Edits to a minibinder against the endoribonuclease YbeY, one design after another

The target is the endoribonuclease YbeY from Planctomycetota; the sequence used here may be one domain of it.

Target sequence: MNVLIANQQQRLVVDEERVAAVARQLLTEAGYTQGELSVAVVDDPTIHALNVRHLQHDYPTDVLSFTLLDSPPRIEGEVIVSAETAADNAVDYGWSADSELLLYVIHGVLHLVGYRDKTDDEISEMRAAEARALAAFGVALPSADEARS

The binder is a minibinder of 94 residues.

Starting binder sequence: SNLSLGEIILNFLKKLKKIAREEKRKSFYKEEFSEEDKEWVKELIKEDPFFQDFLKDLGEEEKEKVINVLAPIIARMLRRLLKHPGQKIKVEVT

Predicted structure:
Amino acid sequence: MNVLIANQQQRLVVDEERVAAVARQLLTEAGYTQGELSVAVVDDPTIHALNVRHLQHDYPTDVLSFTLLDSPPRIEGEVIVSAETAADNAVDYGWSADSELLLYVIHGVLHLVGYRDKTDDEISEMRAAEARALAAFGVALPSADEARS
Amino acid sequence: SNLSLGEIILNFLKKLKKIAREEKRKSFYKEEFSEEDKEWVKELIKEDPFFQDFLKDLGEEEKEKVINVLAPIIARMLRRLLKHPGQKIKVEVT
Repeated sequence: MNVLIANQQQRLVVDEERVAAVARQLLTEAGYTQGELSVAVVDDPTIHALNVRHLQHDYPTDVLSFTLLDSPPRIEGEVIVSAETAADNAVDYGWSADSELLLYVIHGVLHLVGYRDKTDDEISEMRAAEARALAAFGVALPSADEARS
Repeated sequence: SNLSLGEIILNFLKKLKKIAREEKRKSFYKEEFSEEDKEWVKELIKEDPFFQDFLKDLGEEEKEKVINVLAPIIARMLRRLLKHPGQKIKVEVT
């Protein structure tokens, strides 16, 4: 399972080894042991422009996931996250920009492996999986995250 | 009436695969692809009517930023598609 990091911004210094390790662990736990994932780290204008209205809801997203092939145990995909959004939102939630960015990567990979977040039950399952993935890497969600919709 | 981003990318990848074979572009079969390969993809995005329709409401600076992000992603997808012929492909954006 190969994970590549494409850093296309200078707002944050990205811990590429940790991002790749988190993504690889999530993919492996979901039964994917073959293929390639790329994680692209970009700025806000780029991810917002990509997200405009293609998902048929009014909420902006800080993460996009592209599944090219899903044939277990093989997966091929791309995850796009915004470092600028992560840095800005991290202030609101009271934790590090690195932790917020890691959460976005986790969120994107969980989408690739089949998690969704349209219903209350799906949202609850997604947030539980995010917390477990963060905890496995020694990161605890901040208290203010309870306001995260 | 409008195609999703995933549908636009999937149709574009099929077009690129055909063009790459017709032009005998062997660089995409290698482990690494060049900046020239990325520029080739960027130029084809700019010529694709479905991508142009998707990007139509963006200013020129924003279009260029989006194309700069998409081109290497699409180039990697094309390489995977060319190295593994006969695999089913599906582009889903979430």

Every structure and every effect described here was computed, by comparing how a structure prediction model scores the interfaces, and none was measured.

The first design carries V91G/T94S, two edits in the binder's C-terminal strand. Predicted binding is greatly improved, and this design becomes the current lead. Val91 touches the target's Phe66, Thr67 and Leu68 only lightly, and Gly91 does little more. Thr94 pairs through its backbone with the target's Ser65 and packs on His111. Ser94 pairs instead with Asp62 and Val63, and hydrogen-bonds to His107 and His111. The small, polar serine probably suits this histidine-rich corner, but the whole pose shifts and the two edits are not separated. Binder Leu5 also moves, from the target's Phe66 to Leu64.

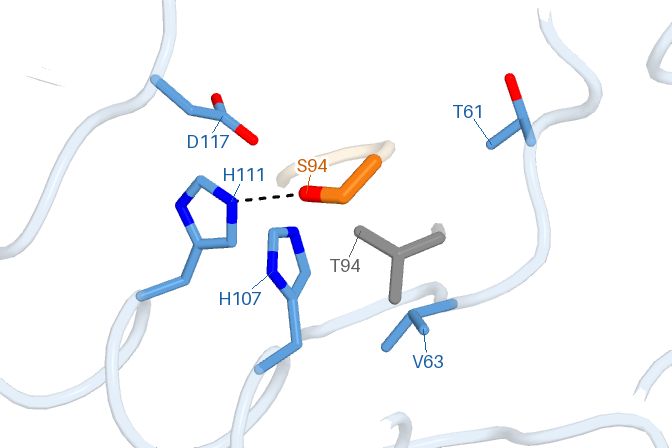
T94S, with the old side chain in gray, the new one in orange and target residues Thr61, Val63, His107, His111 and Asp117 in blue. Throughout, dashed lines are the polar contacts of just the one model drawn; some don't hold up in repeat predictions, and the text doesn't count them.

Next comes N2D/R80L, and predicted binding is reduced, so the current lead stays. Residue 2, in the N-terminal loop, grazes the target's His54 before and after. Arg80, on helix 4, does far more: it forms salt bridges with the target's Glu36, Glu76 and Glu78, hydrogen-bonds to Ser38 and to the backbone of Glu36 and Gly77, and packs on Leu68. Leu80 keeps only the packing on Leu68. The likely reason for the drop is that an uncharged side chain cannot answer this cluster of acids, even though binder residues Arg76 and His84 pick up hydrogen bonds nearby.

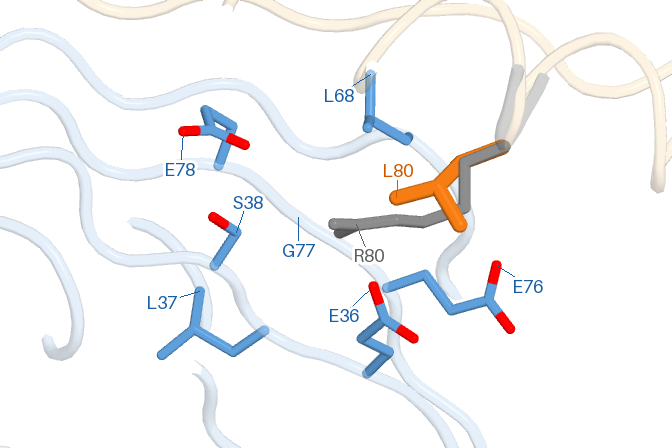
R80L, shown with target residues Glu36, Leu37, Ser38, Leu68, Glu76, Gly77 and Glu78.

V69A/I89V trims two hydrophobic side chains, one on helix 4 and one in the loop before the C-terminal strand. Predicted binding is essentially unchanged, and the lead is kept. Val69 packs on the target's Val42, Asp44 and Ile47; Ala69 loses that packing but keeps its backbone hydrogen bond to Gln8. Ile89 packs on Leu68, whereas Val89 only brushes Thr67. Contacts are lost at both positions, so the contacts alone do not explain why the prediction holds steady.

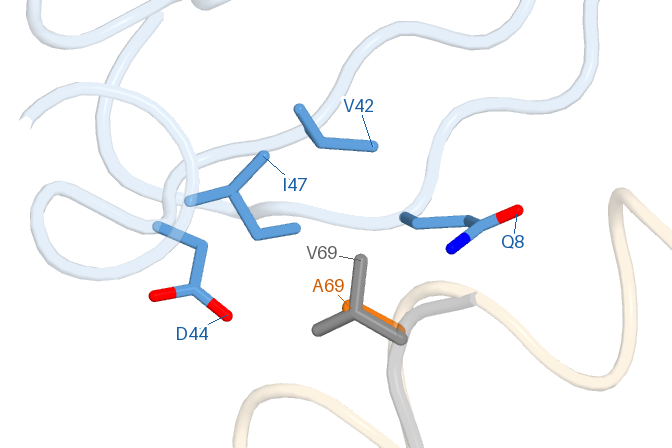
V69A, shown with target residues Gln8, Val42, Asp44 and Ile47.

L70M/E92P changes one residue on helix 4 and one in the C-terminal strand. Predicted binding is reduced, and the lead stands. Leu70 packs on the target's Ile47, while Met70 makes only slight contact with Thr46. Glu92 pairs through its backbone with Ser65 and hydrogen-bonds to His111. Pro92 loses both and packs on Phe66, while the neighboring Val93 takes over the pairing with Ser65. Proline is generally a poor fit for strand pairing, which may account for part of the loss; the share due to L70M is unknown.

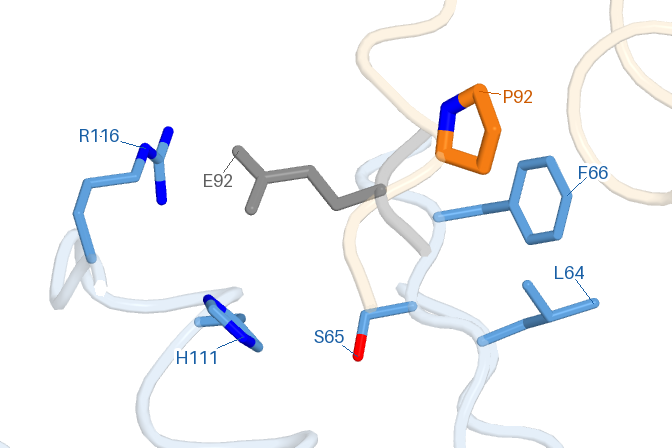
E92P, shown with target residues Leu64, Ser65, Phe66, His111 and Arg116.

In L81P/Q87E, the edits fall near the end of helix 4 and in the loop that follows. Predicted binding is greatly reduced, and the lead is unchanged. In the lead, Leu81 packs on the target's Leu68 and Gln87 on Leu69. For the edited binder, the model settles on no reliable placement, so its new contacts cannot be read. Proline tends to disrupt helices, which makes L81P a plausible culprit, but Q87E was not tested apart from it.

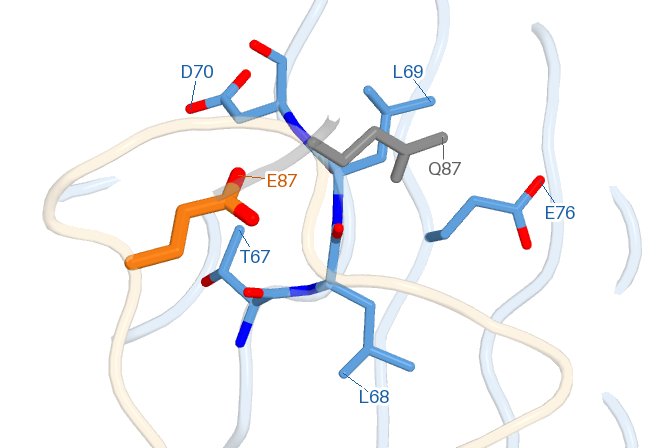
Q87E, laid onto the earlier design's pose, with target residues Thr67, Leu68, Leu69, Asp70 and Glu76.

Q87L/E92H returns to two of these positions with different side chains. Predicted binding is reduced, and the design is not carried forward. Leu87 packs on the target's Leu69 just as Gln87 does. His92 keeps the backbone pairing with Ser65 and the hydrogen bond to His111, and adds packing on both residues. What it lacks is glutamate's full negative charge, close to the target's Arg116, with which Glu92 forms a salt bridge in the starting design. That may matter, though the drop could also come from Q87L.

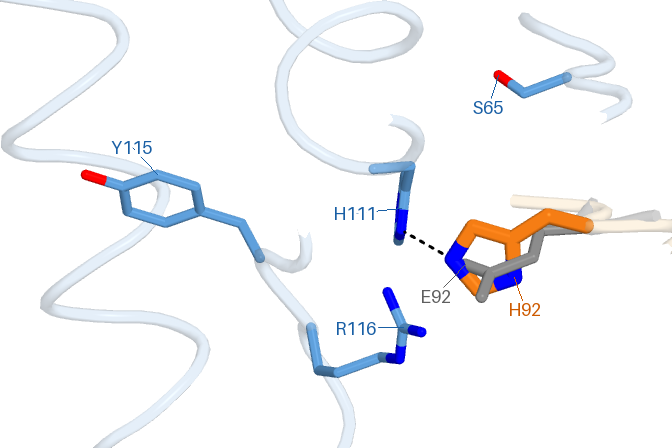
E92H, shown with target residues Ser65, His111, Tyr115 and Arg116.

I73Y/V93D alters the middle of helix 4 and the C-terminal strand. Predicted binding is greatly reduced, and the lead remains. Ile73 packs on the target's Gln8, Ala40, Glu78 and Ile80. Tyr73 hydrogen-bonds to Gln8 and packs on Gln8, Val42 and Ile80, but no longer on Ala40 or Glu78. Val93 packs on Thr61 and Leu64, whereas Asp93 has no lasting contact with the target. A charged aspartate is probably ill suited to a place beside a leucine. The pose also shifts, so the two edits cannot be weighed separately.

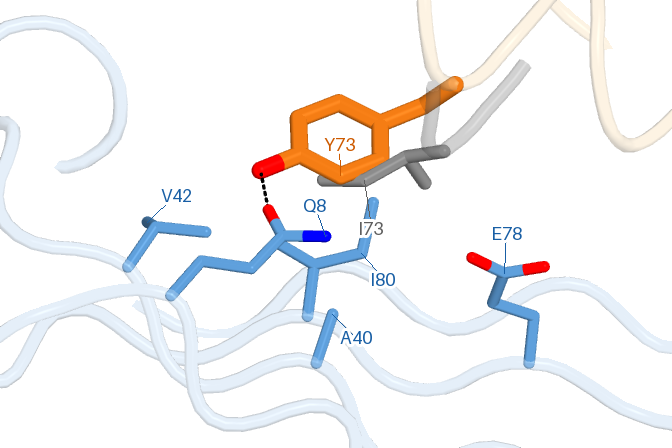
I73Y, shown with target residues Gln8, Ala40, Val42, Glu78 and Ile80.

L5Y/R76Q pairs an edit on helix 1 with one on helix 4. Predicted binding is greatly reduced, and the lead holds its place. Leu5 packs on the target's Leu64; Tyr5 packs on Leu50, Asn51 and Leu64 and hydrogen-bonds to Asn51, so on contacts alone it looks richer. Arg76 forms a salt bridge with Glu78, while Gln76 only skims Ser38. Glutamine carries no charge, and the lost salt bridge is a likely contributor. How much L5Y adds to the loss is unclear.

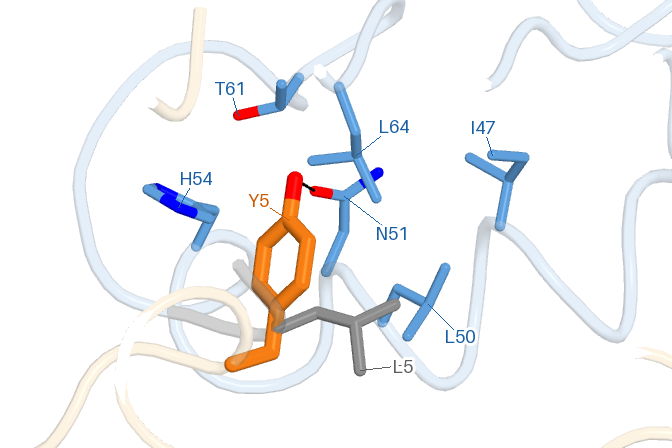
L5Y, shown with target residues Ile47, Leu50, Asn51, His54, Thr61 and Leu64.

F54M/I73H swaps an aromatic residue on helix 3 and tries a second replacement for Ile73. Predicted binding is greatly reduced, and the lead stays. Met54 still packs on the target's Leu50 and His54, as Phe54 does. His73 hydrogen-bonds to Gln8 and packs on Ala40 and Ile80, but loses the packing on Glu78. Nearby, binder Arg80 gives up its salt bridge with Glu36. A polar ring may be a poor substitute for a purely hydrophobic side chain between Ala40 and Ile80, though F54M could share the blame.

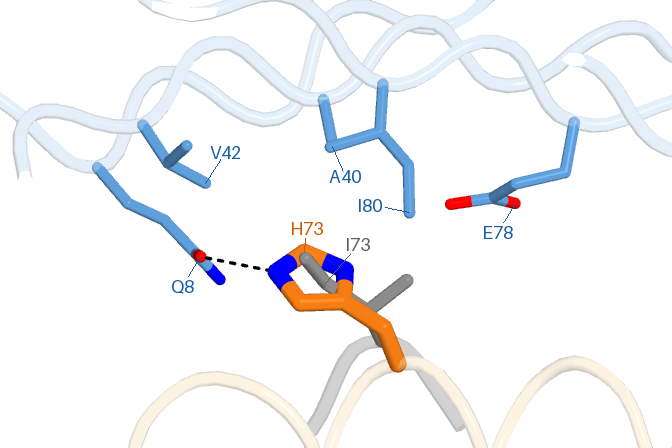
I73H, shown with target residues Gln8, Ala40, Val42, Glu78 and Ile80.

G6A/K65R makes two conservative edits, on helix 1 and helix 4. Predicted binding is improved, and this design becomes the current lead. Gly6 only grazes the target's Leu64 and Phe66, while Ala6 packs on Phe66. Lys65 lightly touches Asp44; Arg65 keeps its positive charge and lightly touches Asp44 and Thr46. The added methyl group of alanine offers Phe66 a little more hydrophobic surface, a plausible source of the gain, but K65R may contribute too. Ser94 loses its backbone pairing with Asp62 here.

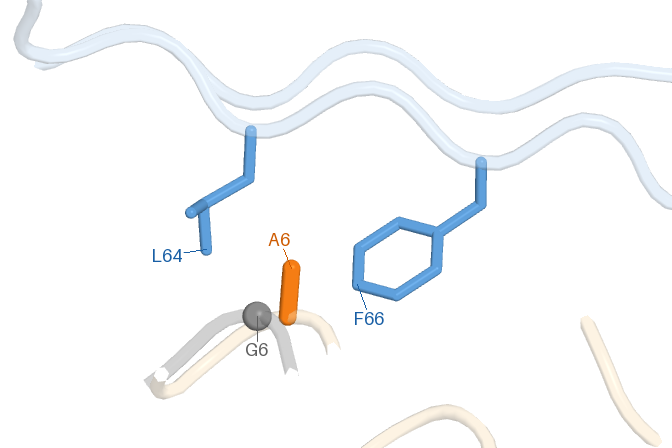
G6A, shown with target residues Leu64 and Phe66.

L58F/R80H enlarges a loop residue and revisits Arg80. Predicted binding is essentially unchanged, so the lead is retained. Phe58 packs on the target's Thr46, as Leu58 does. His80 gives up the salt bridges with Glu36, Glu76 and Glu78, but hydrogen-bonds to Glu36 and Glu76 and still packs on Leu68. Unlike leucine, histidine can still make polar contacts with these acids, which may be why so little is lost. Binder residues Arg76 and His84 also gain hydrogen bonds, to Ser38 and Glu76.

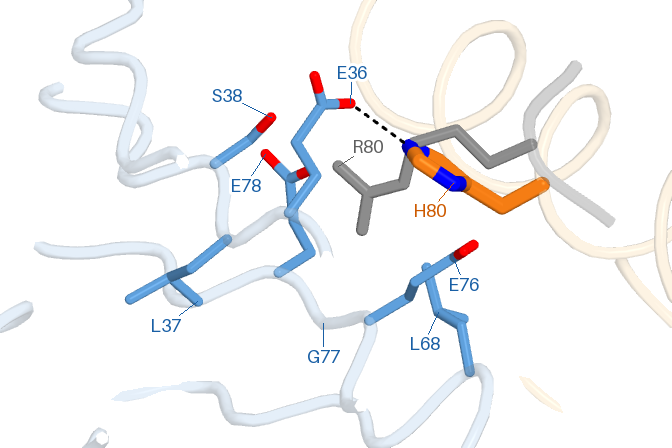
R80H, shown with target residues Glu36, Leu37, Ser38, Leu68, Glu76, Gly77 and Glu78.

I9T/V66P puts a smaller, more polar residue on helix 1 and a proline in helix 4. Predicted binding is again about the same, and the lead does not change. Thr9 packs on the target's Phe66 as Ile9 does, and Pro66 packs on Thr46 and Ile47 as Val66 does. A proline inside a helix is usually a risk, yet the model keeps these contacts in place, which fits the steady prediction. Elsewhere, binder Glu92 gains a salt bridge with Arg116.

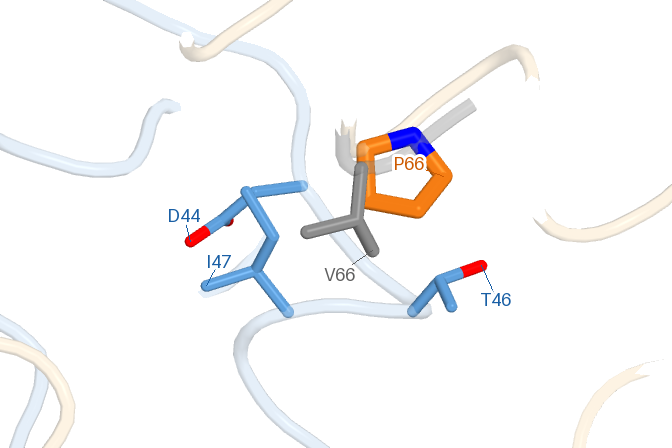
V66P, shown with target residues Asp44, Thr46 and Ile47.

E62Y/R80Y places two tyrosines on helix 4. Predicted binding is reduced, and the lead is kept. Residue 62 grazes the target's Thr46 before and after. Tyr80 packs on Leu68 and Glu76 but loses every salt bridge of Arg80, along with its hydrogen bond to the backbone of Gly77. As with leucine here, the loss of positive charge beside the glutamates is the likely reason. Val69 and Ile73 also lose contacts with Gln8.

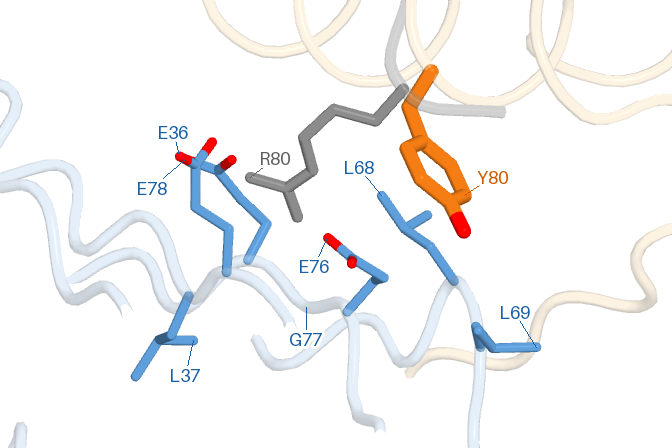
R80Y, shown with target residues Glu36, Leu37, Leu68, Leu69, Glu76, Gly77 and Glu78.

I9K/Q87D introduces a charge on helix 1 and another in the loop after helix 4. Predicted binding is reduced, and the lead stays. Lys9 still packs on the target's Phe66 and hydrogen-bonds to the backbone of Ser65. Asp87, shorter than glutamine and charged, loses the packing on Leu69, which may explain some of the drop. The pose shifts as well: binder Phe12 now packs on Leu50 and Phe66, while Ala6 leaves Phe66. The edits' separate effects remain unknown.

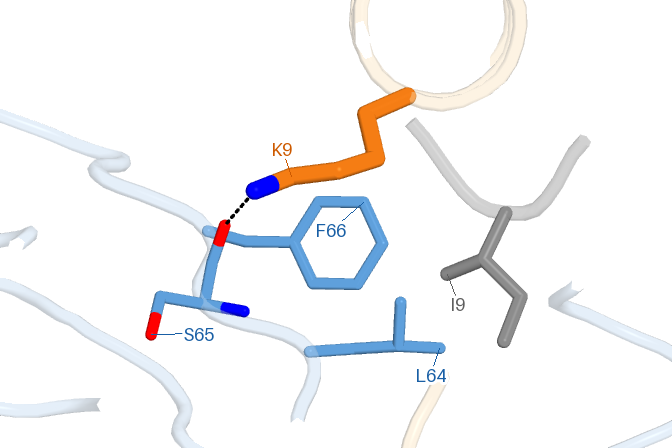
I9K, shown with target residues Leu64, Ser65 and Phe66.

L5P/M77L edits helix 1 and helix 4. Predicted binding is greatly reduced, and the lead is unchanged. Leu77 packs on the target's Phe66, Leu68 and Glu78, exactly as Met77 does. Leu5 packs on Asn51 and Leu64, whereas Pro5 packs on Leu50 and His54. Because proline tends to disrupt helices, L5P is the more likely cause, though this is an inference. Binder Lys56 also ends up close to the target's Arg53, an unfavorable meeting of like charges.

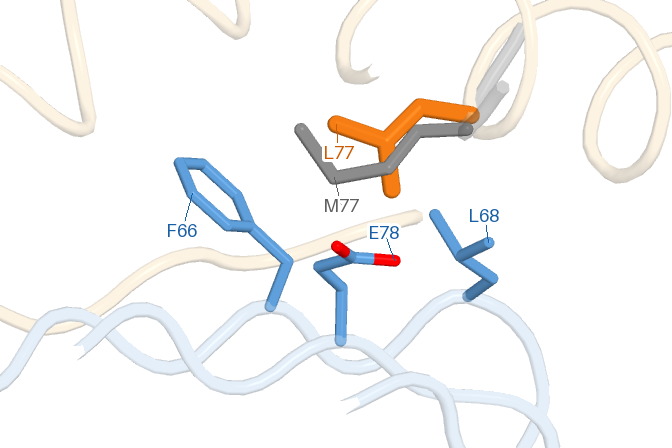
M77L, shown with target residues Phe66, Leu68 and Glu78.

F54M/L70R tries Met54 again, now beside an arginine on helix 4. Predicted binding is greatly reduced, and the lead stands. Phe54 packs on the target's Leu50 and His54, and its backbone hydrogen-bonds to Arg53; Met54 only grazes Leu50. Leu70 barely reaches Ile47, while Arg70 forms a salt bridge with Asp44 and a hydrogen bond to Thr46. Those new polar contacts do not rescue the prediction. The loss of the aromatic ring's packing is a reasonable suspect, but L70R is not cleared.

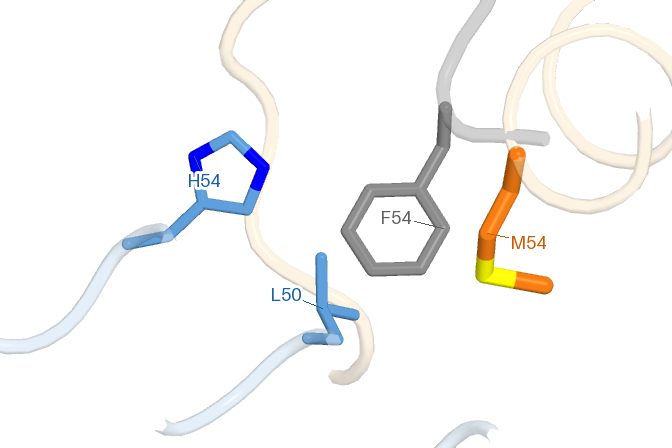
F54M, shown with target residues Leu50 and His54.

S4N/L44E changes a residue in the N-terminal loop and one on helix 2. Predicted binding is improved, and this design becomes the current lead. Residue 4 makes slight contact with the target's His54 as serine and as asparagine, and residue 44 has no steady contact with the target in either form. The contacts therefore do not explain the gain, and nothing shows which edit brings it.

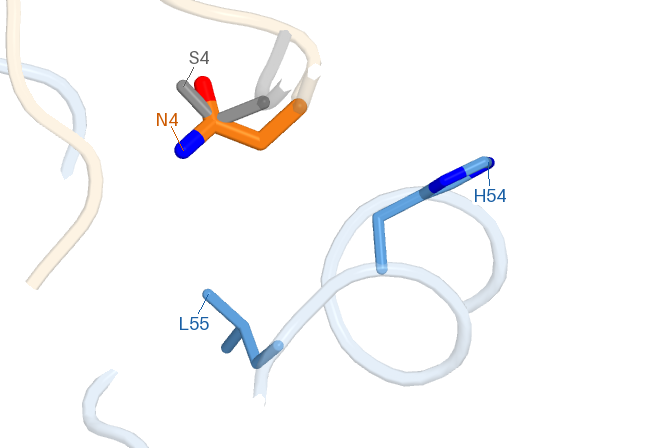
S4N, shown with target residues His54 and Leu55.

K26E/E61K reverses the charge at two positions, one in a loop and one at the start of helix 4. Predicted binding is essentially unchanged, and the lead is kept. Neither residue has a steady contact with the target before or after. The two edits also leave the binder's net charge as it was, so a flat result is unsurprising.

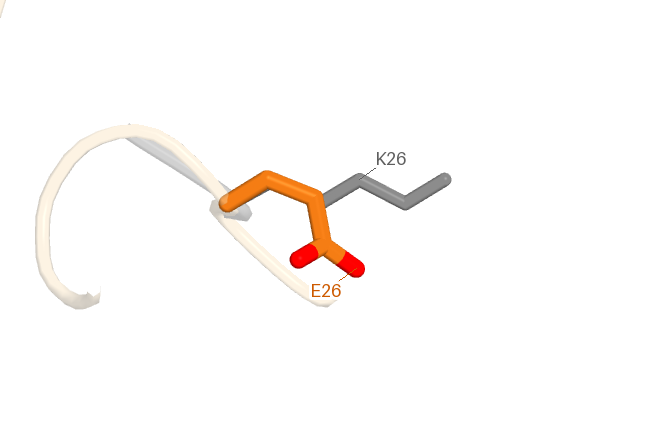
K26E, at a position with no target residue close enough to be drawn.

The best design overall is therefore the one carrying V91G, T94S, G6A, K65R, S4N and L44E. Its predicted binding is greatly improved over the starting binder.

Best binder sequence: SNLNLAEIILNFLKKLKKIAREEKRKSFYKEEFSEEDKEWVKEEIKEDPFFQDFLKDLGEEEKERVINVLAPIIARMLRRLLKHPGQKIKGEVS

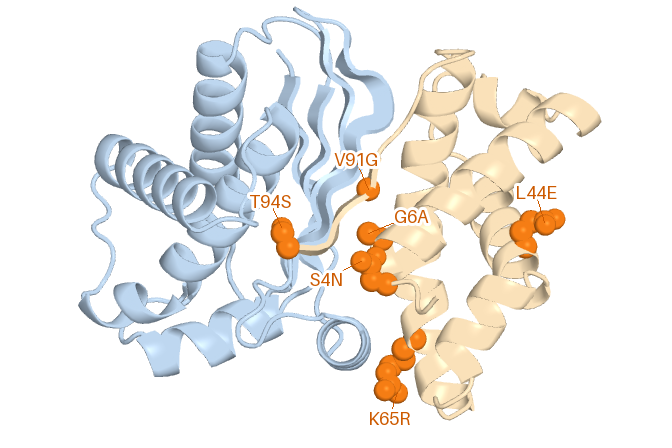
The whole complex, with the target in pale blue, the binder in pale orange and the side chains that differ from the starting binder as orange spheres.

What the predictions favor is a binder whose helix 4 combines hydrophobic and positively charged side chains. Position 73 favors isoleucine against the target's Ala40 and Ile80; tyrosine and histidine both accompany large losses, each alongside another edit. Position 80 favors arginine facing Glu36, Glu76 and Glu78. Histidine is tolerated there, but leucine and tyrosine accompany losses. Arginine at 76 pairs with Glu78 and is best kept. Position 69 tolerates alanine.

Around the target's Leu50, His54, Leu64 and Phe66, the predictions favor leucine at 5, a small alanine at 6 and phenylalanine at 54. Position 9 accepts threonine as well as isoleucine, while lysine there appears only in a weaker design. In the C-terminal strand, they favor glutamate at 92, near Arg116 and His111, a hydrophobic residue at 93 and a small polar serine at 94. Glutamine at 87 is the safest choice seen, since every design that replaces it is predicted to be weaker, though never through that edit alone.

The things to avoid are uncharged side chains facing the glutamates, an acid beside Leu64, and proline at 5, 81 or 92, although proline at 66 is tolerated. Most edits were made in pairs, so these preferences are best treated as hypotheses to test one at a time.